Biochemist: The target is ferrous iron transport protein A from Actinomadura: MTAQTVTEQTTDEPETDKGVATIPGAQLRLGDVIDYPHGPAAITEMAALGYLTDALGPGSVVIKHARRAPRAIAGAQDVQVLLPRPREVA

The starting nanobody, numbered sequentially along its chain, is: QVQLVESGGGLVQAGGSLRLSCAASGSISSLDNIGWYRQAPGKERELVAAILILIGFTYYADSVKGRFTISRDNAKNTVYLQMNSLKPEDTAVYYCAASDSYTGQDYWGQGTQVTVSS

Predicted complex (target, then binder):
Amino acid sequence: MTAQTVTEQTTDEPETDKGVATIPGAQLRLGDVIDYPHGPAAITEMAALGYLTDALGPGSVVIKHARRAPRAIAGAQDVQVLLPRPREVA
Amino acid sequence: QVQLVESGGGLVQAGGSLRLSCAASGSISSLDNIGWYRQAPGKERELVAAILILIGFTYYADSVKGRFTISRDNAKNTVYLQMNSLKPEDTAVYYCAASDSYTGQDYWGQGTQVTVSS
């Protein structure tokens, strides 16, 4: 990595990936931009509700986009999100 | 191809109540949510309340919490908005709207006027 580690490639260059990734609903996070056919929308709020697991399976969430009604997303449901994804906060 | 038909709007004095109805028909099996938006003259349309059809989860804008209640009659595919303790700032055209689970396409009713006089 350069050997080593280091250069962690993630440290030297901005994330410039373009395109779409498919991820399960259980891996969605705030700021992900869902690639809907009618236009992309960022997730602005998320909540995990206990009865959601019983109804839709583990990892299920309610998400909200700005000015739109919330949606329930099953944890196993495939979701298309725009790249780059928001960085995880450690 | 979803049709939403609102009813129940009108003129009411501050402190009064109204109940809005929205009947949904057509290809409704893929709808994720149904709810109410409102738009006052010169303002952007805002979400007021919504219900997630499959699980019954309800959402309310902060400005209406405690005063408005959304409910659904499963047998009639009809959603209601019970509006209590109405204020002049609730005056707006109220729209029923629903979203498709997979495409994000929205469907809208024609709107019903609610006017709250002081």
């Amino acid at each position: 990595m350069t050997a080593q580690t280091v250069t962690e490639q993630t440290t030297d260059e901005p994330e410039t990936d373009k395109g779409v990734a498919t991820i399960p609903g259980a891996q969605l996070r705030l700021g992900d931009v869902i690639d809907y056919p009618h236009g992309p929308a960022a997730i602005t709020e998320m909540a995990a509700l206990g009865y959601l697991t019983d109804a839709l399976g583990p990892g299920s969430v309610v998400i909200k986009h700005a000015r739109r009604a919330p949606r329930a997303i099953a944890g196993a449901q495939d979701v298309q999100v725009l790249l780059p994804r928001p960085r995880e906060v450690a | 191809q979803v049709q939403l038909v609102e009813s129940g709007g009108g003129l009411v004095q501050a402190g009064g109540s109204l109940r809005l109805s929205c009947a949904a028909s057509g290809s409704i099996s893929s709808l994720d949510n149904i709810g109410w938006y409102r738009q006052a003259p010169g303002k952007e349309r805002e979400l007021v309340a919504a219900i997630l059809i499959l699980i019954g989860f309800t959402y309310y804008a902060d400005s209406v919490k405690g005063r408005f209640t959304i409910s659904r009659d499963n047998a009639k595919n009809t959603v209601y908005l019970q509006m209590n303790s109405l204020k002049p700032e609730d005056t707006a055209v109220y729209y029923c709207a629903a979203s498709d689970s997979y495409t994000g396409q929205d469907y809208w009713g024609q709107g019903t006027q609610v006017t709250v006089s002081s």

All structures and effects on binding here are computed, not measured.

Does predicted binding survive Gln105Asn in the nanobody intact?

Structural biologist: Yes, essentially intact. Gln105, in CDR3, rests against the target's His38, while the shorter asparagine finds no lasting partner. That contact seems dispensable here, but with nothing gained, the starting design stays.

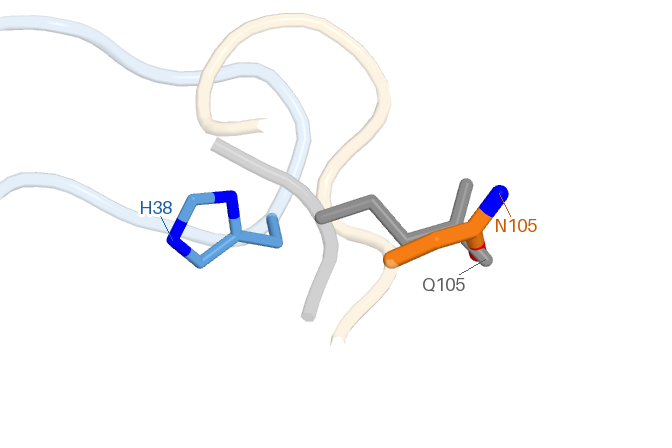
Gln105Asn beside target His38, with the old side chain gray, the new one orange and the target blue. Only one of the repeated predictions is pictured each time, with dashes for its possible hydrogen bonds; only those that persist from model to model count as bonds in the text.

Biochemist: Would you rate Asn33Leu as positive, negative or null for affinity?

Structural biologist: Negative, by the prediction. Asn33 in CDR1 lies against target Ala69 and hydrogen-bonds to the backbone of target Pro70. With leucine, the nanobody cannot be placed reliably. A hydrocarbon side chain cannot make that bond, which may explain the loss, and Asn33 is kept.

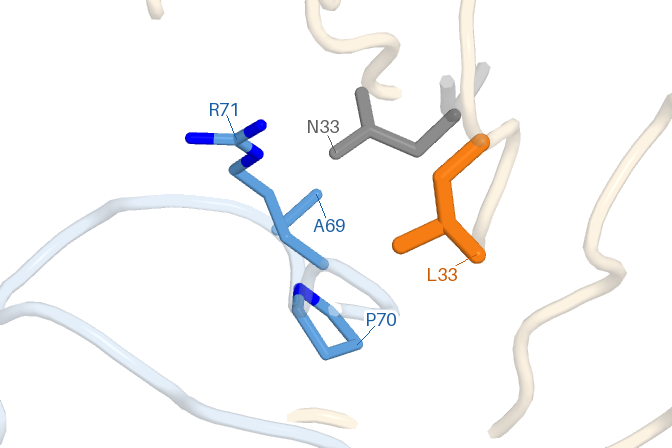
Asn33Leu with target Ala69, Pro70 and Arg71.

Biochemist: Is the Tyr59Ile variant a stronger binder than the best design so far, or a weaker one?

Structural biologist: A weaker one, as modelled. Tyr59 in CDR2 packs against the target's Lys64 and Pro70, and the variant has no dependable pose. An aromatic ring offers a broad face to proline and to lysine's carbon chain, which a short, branched isoleucine probably cannot match. Tyr59 stays.

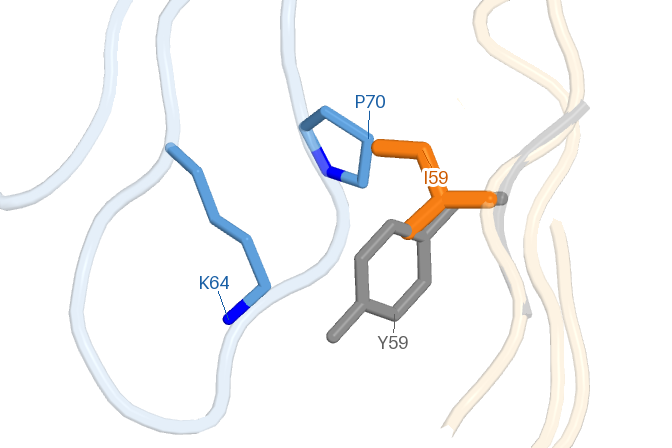
Tyr59Ile laid onto the earlier design's pose, with target Lys64 and Pro70.

Biochemist: Does Leu52Tyr/Tyr59Met leave binding intact?

Structural biologist: No, it is predicted to impair binding, and is dropped. The nanobody's Leu52, in CDR2, nestles among target Val62, Pro70, Arg71 and Ala72. This pair puts a larger, more polar residue there and removes the ring at 59. The resulting pose is uncertain, and either mutation could be responsible.

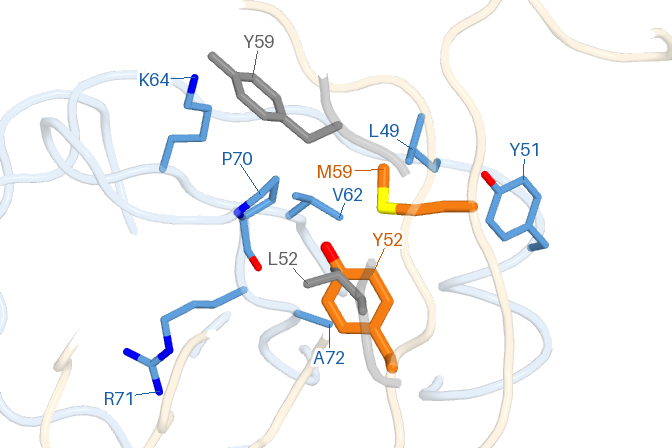
Leu52Tyr/Tyr59Met with target residues including Val62, Lys64, Pro70, Arg71 and Ala72.

Biochemist: Does binding hold up under Tyr102Trp?

Structural biologist: Yes, it is expected to stay about the same. Tyr102 in CDR3 only grazes target Pro37, and tryptophan makes no consistent contact. In this pose a larger ring apparently has little to grip, so tyrosine remains.

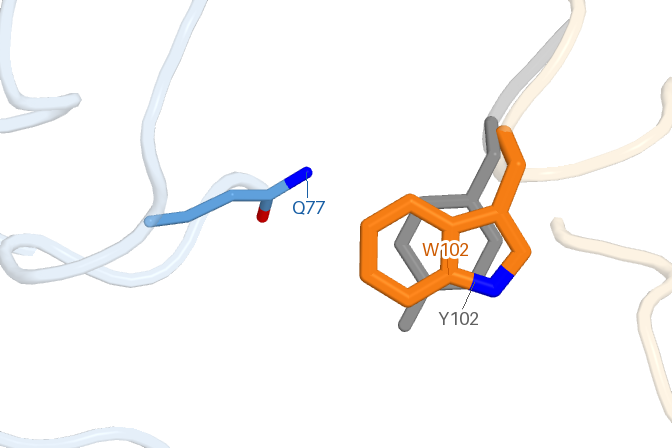
Tyr102Trp with target Gln77.

Biochemist: Is Leu52Phe/Ser101Asp positive, negative or null for predicted affinity?

Structural biologist: Negative, most likely. Phenylalanine adds bulk where leucine meets the target's Val62 and Pro70. Ser101, in CDR3, bonds to target Arg71 through its own backbone, so an acidic side chain there need not point toward the arginine. No trustworthy complex emerges, the two effects cannot be separated, and neither mutation is kept.

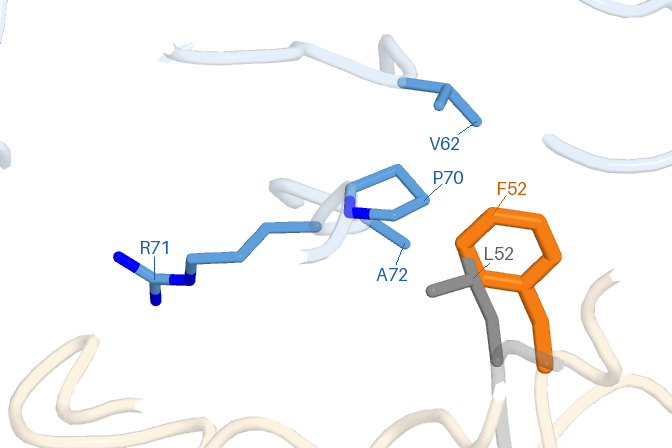
Leu52Phe with target Val62, Pro70, Arg71 and Ala72.

Biochemist: Which better describes the Phe57Trp variant, stronger or weaker?

Structural biologist: Neither; it is predicted to bind equivalently. Both rings at this CDR2 position lean on target Leu49, suggesting room for a larger aromatic. The backbone of the nanobody's Gly104 gains a hydrogen bond to target Arg68, without evident benefit. The starting design stands.

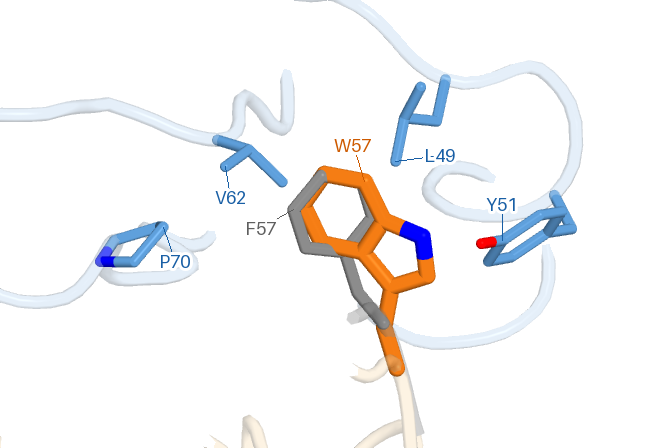
Phe57Trp with target Leu49, Tyr51, Val62 and Pro70.

Biochemist: Does Tyr59His/Gly104Ala leave binding intact?

Structural biologist: No, computed binding falls, and both are set aside. Histidine offers the target's Lys64 and Pro70 a smaller, more polar ring. Alanine adds a methyl group in CDR3, where Gly104 only brushes target Tyr36, His38 and Arg68. The variant's placement is unresolved. Losing Tyr59 is a plausible cause, given Tyr59Ile, but this trial does not isolate it.

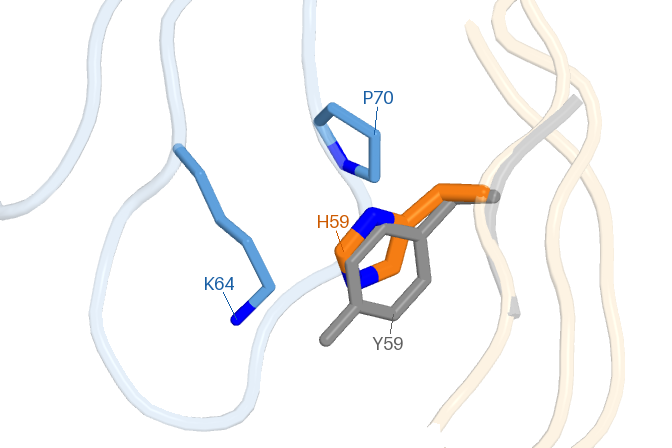
Tyr59His laid onto the earlier design's pose, with target Lys64 and Pro70.

Biochemist: Does binding survive Leu52Tyr/Gln105Arg?

Structural biologist: It weakens in the prediction, so the pair is discarded. Tyrosine again replaces the leucine that sits against target Val62 and Pro70, while arginine brings length and positive charge where glutamine meets target His38. Without a reliable pose, contacts cannot tell us which matters more.

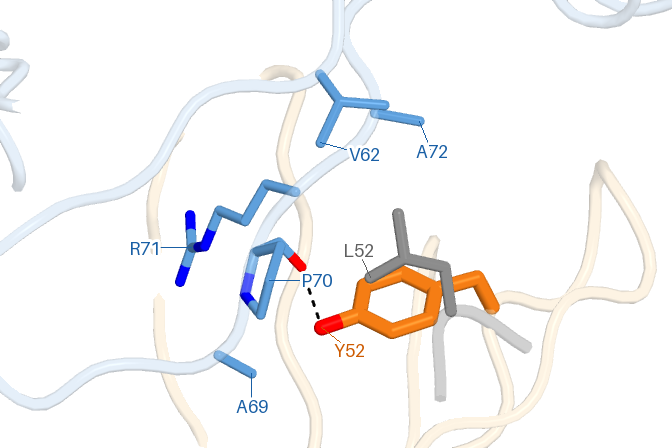
Leu52Tyr with target Val62 and Ala69 through Ala72.

Biochemist: How do you rate Leu52Trp alone: positive, negative or null?

Structural biologist: Negative for modelled affinity. Leucine's fit against target Val62, Pro70, Arg71 and Ala72 gives way to an ill-defined complex. Every variant with an aromatic residue at 52 has now fared worse, and this one has no second mutation to blame. I infer that the site is too tight for a ring. Leucine stays.

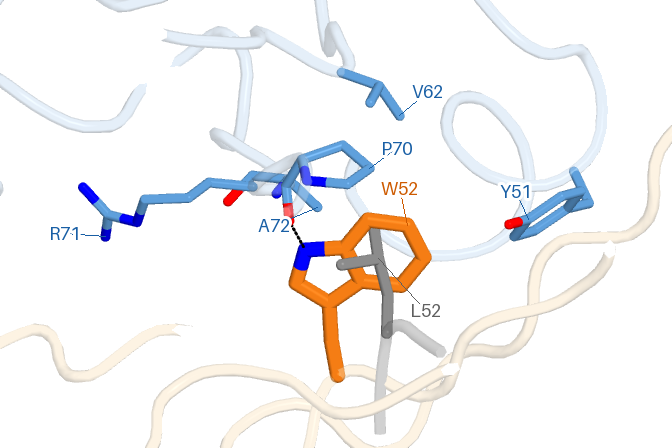
Leu52Trp with target Tyr51, Val62, Pro70, Arg71 and Ala72.

Biochemist: Does Phe57Tyr/Thr103Asp make a stronger binder or a weaker one?

Structural biologist: A stronger one, by prediction, and it becomes the best design so far. Tyr57 keeps the contact with target Leu49 while adding a hydroxyl. In CDR3, Thr103's backbone bond to target His38 is replaced by Asp103 packing against target Pro37. The nanobody's Leu54 also reaches target Leu56. An acid may suit this arginine-rich surface, but the gain belongs to the pair.

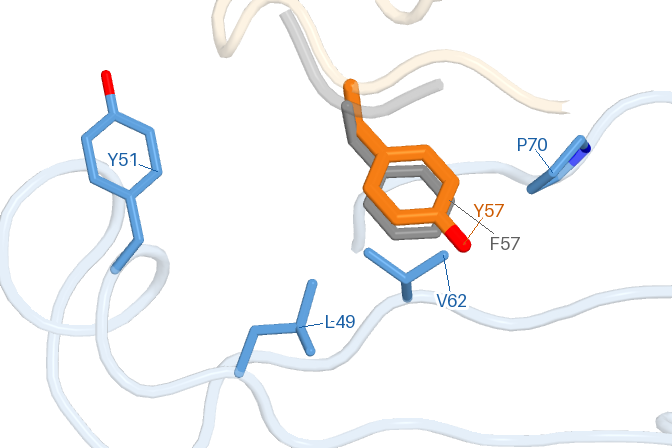
Phe57Tyr with target Leu49, Tyr51, Val62 and Pro70.

Biochemist: On that background, does Asn33Ser/Gly104Leu leave binding intact?

Structural biologist: No, it is expected to impair binding. Ser33 gives up asparagine's packing against target Ala69 and merely skims Pro70, while Leu104 makes a firmer contact with target Tyr36 than glycine does. Target Arg71 gains bonds to the nanobody's Asp100 and Asp106 but loses one to Ser101, and the new Leu54 contact disappears. Shortening residue 33 may be the cost, though leucine could contribute. Neither is carried forward.

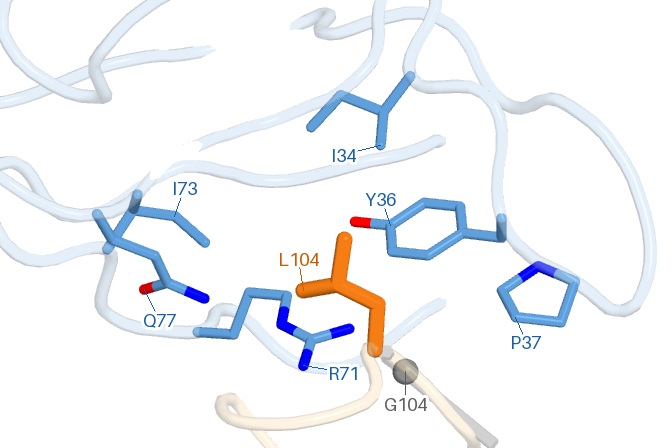
Gly104Leu with target residues including Ile34, Tyr36, Pro37 and Arg71.

Biochemist: Does binding come through Ala50Met intact?

Structural biologist: No, predicted binding weakens sharply. Ala50, in CDR2, sits directly against target Ala69, and the methionine variant settles into no convincing pose. Two alanines allow a very close approach, so a long side chain probably props the surfaces apart. Ala50 is retained.

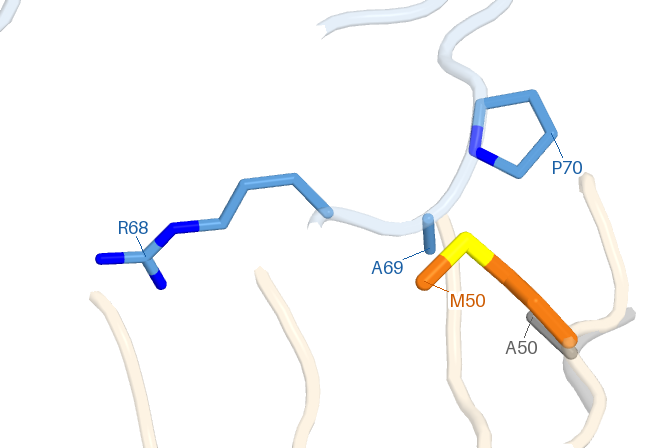
Ala50Met laid onto the earlier design's pose, with target Arg68, Ala69 and Pro70.

Biochemist: Rate Gly104Ile for predicted affinity: positive, negative or null?

Structural biologist: Positive, most likely, and it joins the best design so far. Where glycine makes only glancing contacts, isoleucine packs against target His38. The nanobody's Tyr102 now engages target Tyr36 and Arg71, and its Tyr57 meets target Val62. In exchange, its Asp32 stops packing against target Arg71, and its framework Tyr37 lets go of target Arg68 and Ala69. A branched side chain may both add hydrophobic surface and restrain CDR3.

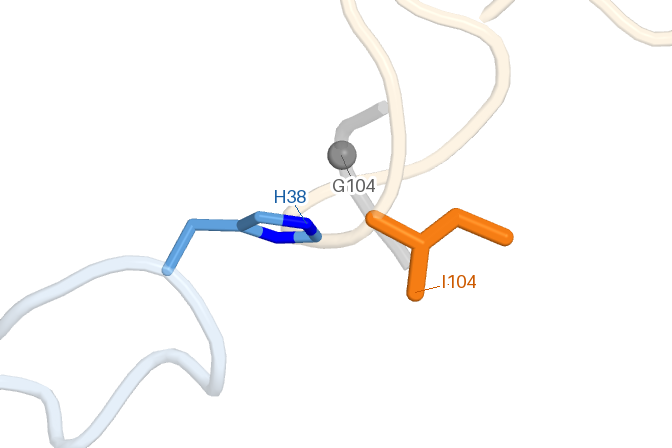
Gly104Ile with target His38, the old binder laid onto the new pose.

Biochemist: Is the Tyr102Leu/Ile104Gly variant stronger or weaker than that design?

Structural biologist: Far weaker, as computed, so it is dropped. Leu102 fails to hold target Tyr36 and Arg71, and Gly104 loses the packing against target His38. The nanobody's Tyr57 and Asp103 shed contacts too, and the target backbone bonds regained by its Asn33 and Tyr37 do not compensate. Tyr102 and Ile104 may work together, but their shares of the loss are unknown.

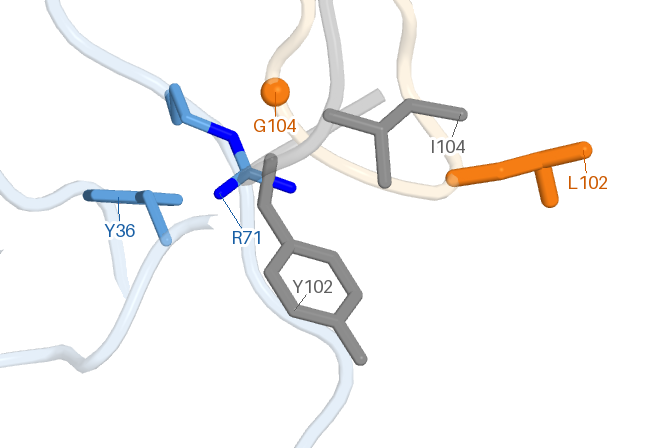
Tyr102Leu/Ile104Gly with target Tyr36 and Arg71, the old binder laid onto the new pose.

Biochemist: Does Tyr57Met/Ile104Leu leave binding intact?

Structural biologist: No, modelled binding suffers. Tyr57 covers target Leu49, Val62 and Pro70, whereas methionine hardly reaches Leu49 and Tyr51. Leu104 lies against target Tyr36 instead of His38. The pose shifts, and although CDR1 recovers some contacts, the nanobody's Tyr102 loses target Tyr36 and Arg71. Either the missing ring or the altered branching could be responsible, so Tyr57 and Ile104 both stay.

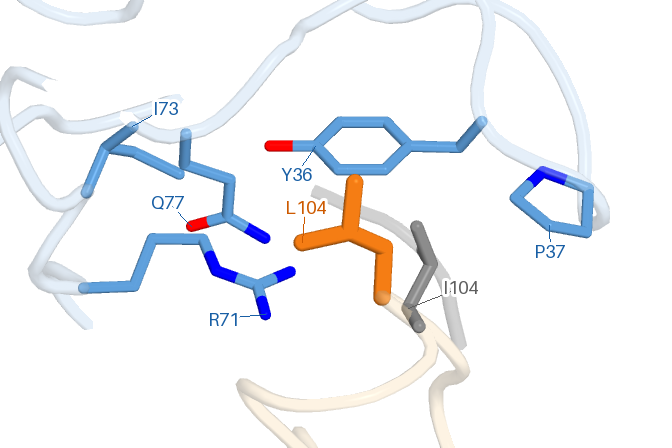
Ile104Leu with target residues including Tyr36, Pro37 and Arg71, the old binder laid onto the new pose.

Biochemist: Does binding survive the reversion Asp103Thr intact?

Structural biologist: No, it is predicted to weaken. Asp103 packs against target Tyr36 and bonds through its backbone to target His38, which threonine only grazes. The nanobody's Tyr102 and Ile104 lose their packing as well, although polar contacts return elsewhere. This isolates a benefit of aspartate in the present design, perhaps through positioning its neighbours, and it is kept.

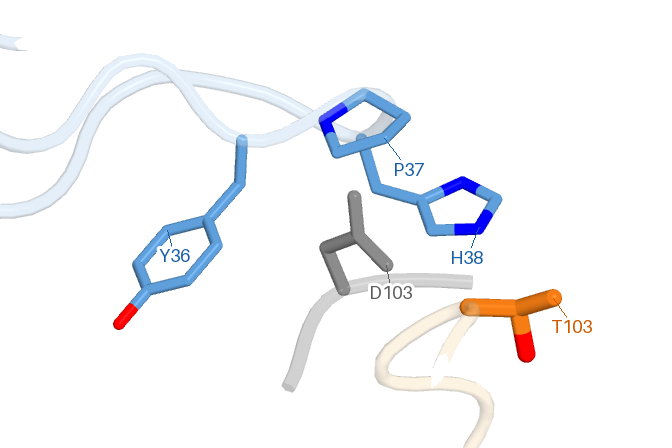
Asp103Thr with target Tyr36, Pro37 and His38.

Biochemist: Is Asp100Glu positive, negative or null for affinity?

Structural biologist: Strongly positive in the prediction, giving a new best design so far. Asp100, in CDR3, has no stable partner on the target, while Glu100 bonds through its backbone to target Arg71. The nanobody's Asp32 regains its salt bridge to that arginine, and its Asn33 and Tyr37 bond to the target backbone again, though Tyr57, Tyr102 and Asp103 give up some packing. The charge is unchanged, so the extra methylene may act through loop shape; the contacts do not reveal how.

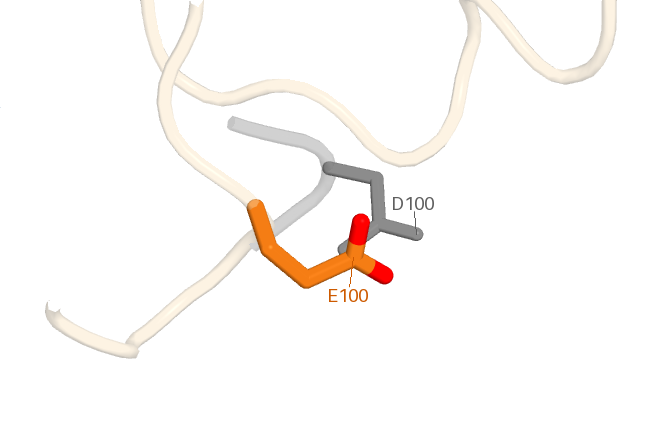
Asp100Glu, with no target residue close enough to be drawn.

Biochemist: Which describes Ser99Ala/Ile104Gly, a stronger binder or a weaker one?

Structural biologist: A much weaker one, as modelled, and neither mutation is kept. Serine and alanine at 99, in CDR3, both just brush target Arg71. Ile104, however, now packs against target Tyr36, His38, Gly39 and Arg68, with its backbone bonded to Arg68. Glycine keeps only a faint touch on His38, and the nanobody's Asp103 loses its hydrogen bonds to that histidine. Removing isoleucine is the likelier cause, though Ser99Ala is not tested alone.

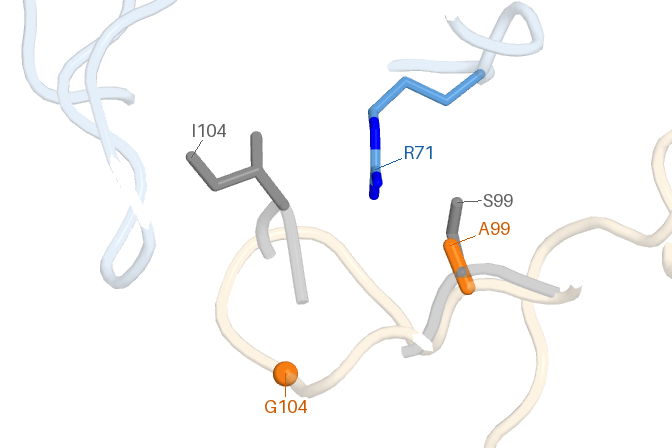
Ser99Ala/Ile104Gly with target Arg71, the old binder laid onto the new pose.

Biochemist: Which design is best overall?

Structural biologist: The one carrying Phe57Tyr/Asp100Glu/Thr103Asp/Gly104Ile. It has a confidently modelled interface and is predicted to bind far better than the start: QVQLVESGGGLVQAGGSLRLSCAASGSISSLDNIGWYRQAPGKERELVAAILILIGYTYYADSVKGRFTISRDNAKNTVYLQMNSLKPEDTAVYYCAASESYDIQDYWGQGTQVTVSS

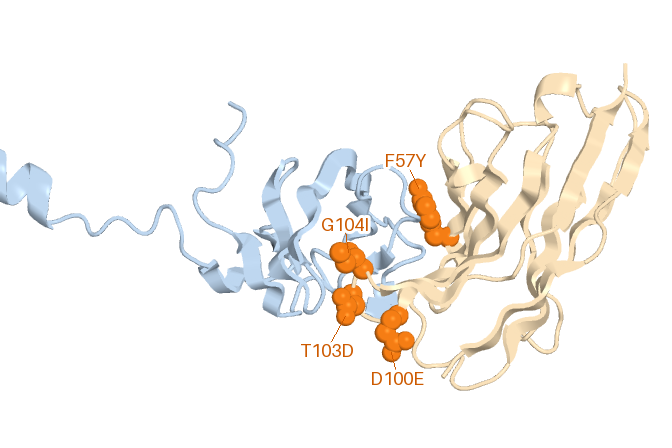
The whole final complex, target pale blue and nanobody pale orange, with side chains that differ from the start as orange spheres.

Biochemist: What does this target want from a binder?

Structural biologist: The predictions favor a close fit around the target's Arg68 to Ala72 stretch. On the nanobody, that means a small Ala50, an aliphatic Leu52, and aromatic rings at 57 and 59. Its Asn33 and Tyr37 supply hydrogen bonds to the target backbone, while its Asp32 and Asp106 pair with target Arg71 and Arg68, respectively.

In CDR3, they favor glutamate at 100, aspartate at 103 and isoleucine at 104, the latter two gripping the target from Tyr36 to Gly39. An aromatic Tyr102 completes the surface against target Ile34, Tyr36 and Ile73.

They argue against bulk at nanobody position 50, rings at 52, replacing Asn33 or Tyr59, and returning to threonine at 103 or glycine at 104, though some of that evidence comes from paired mutations.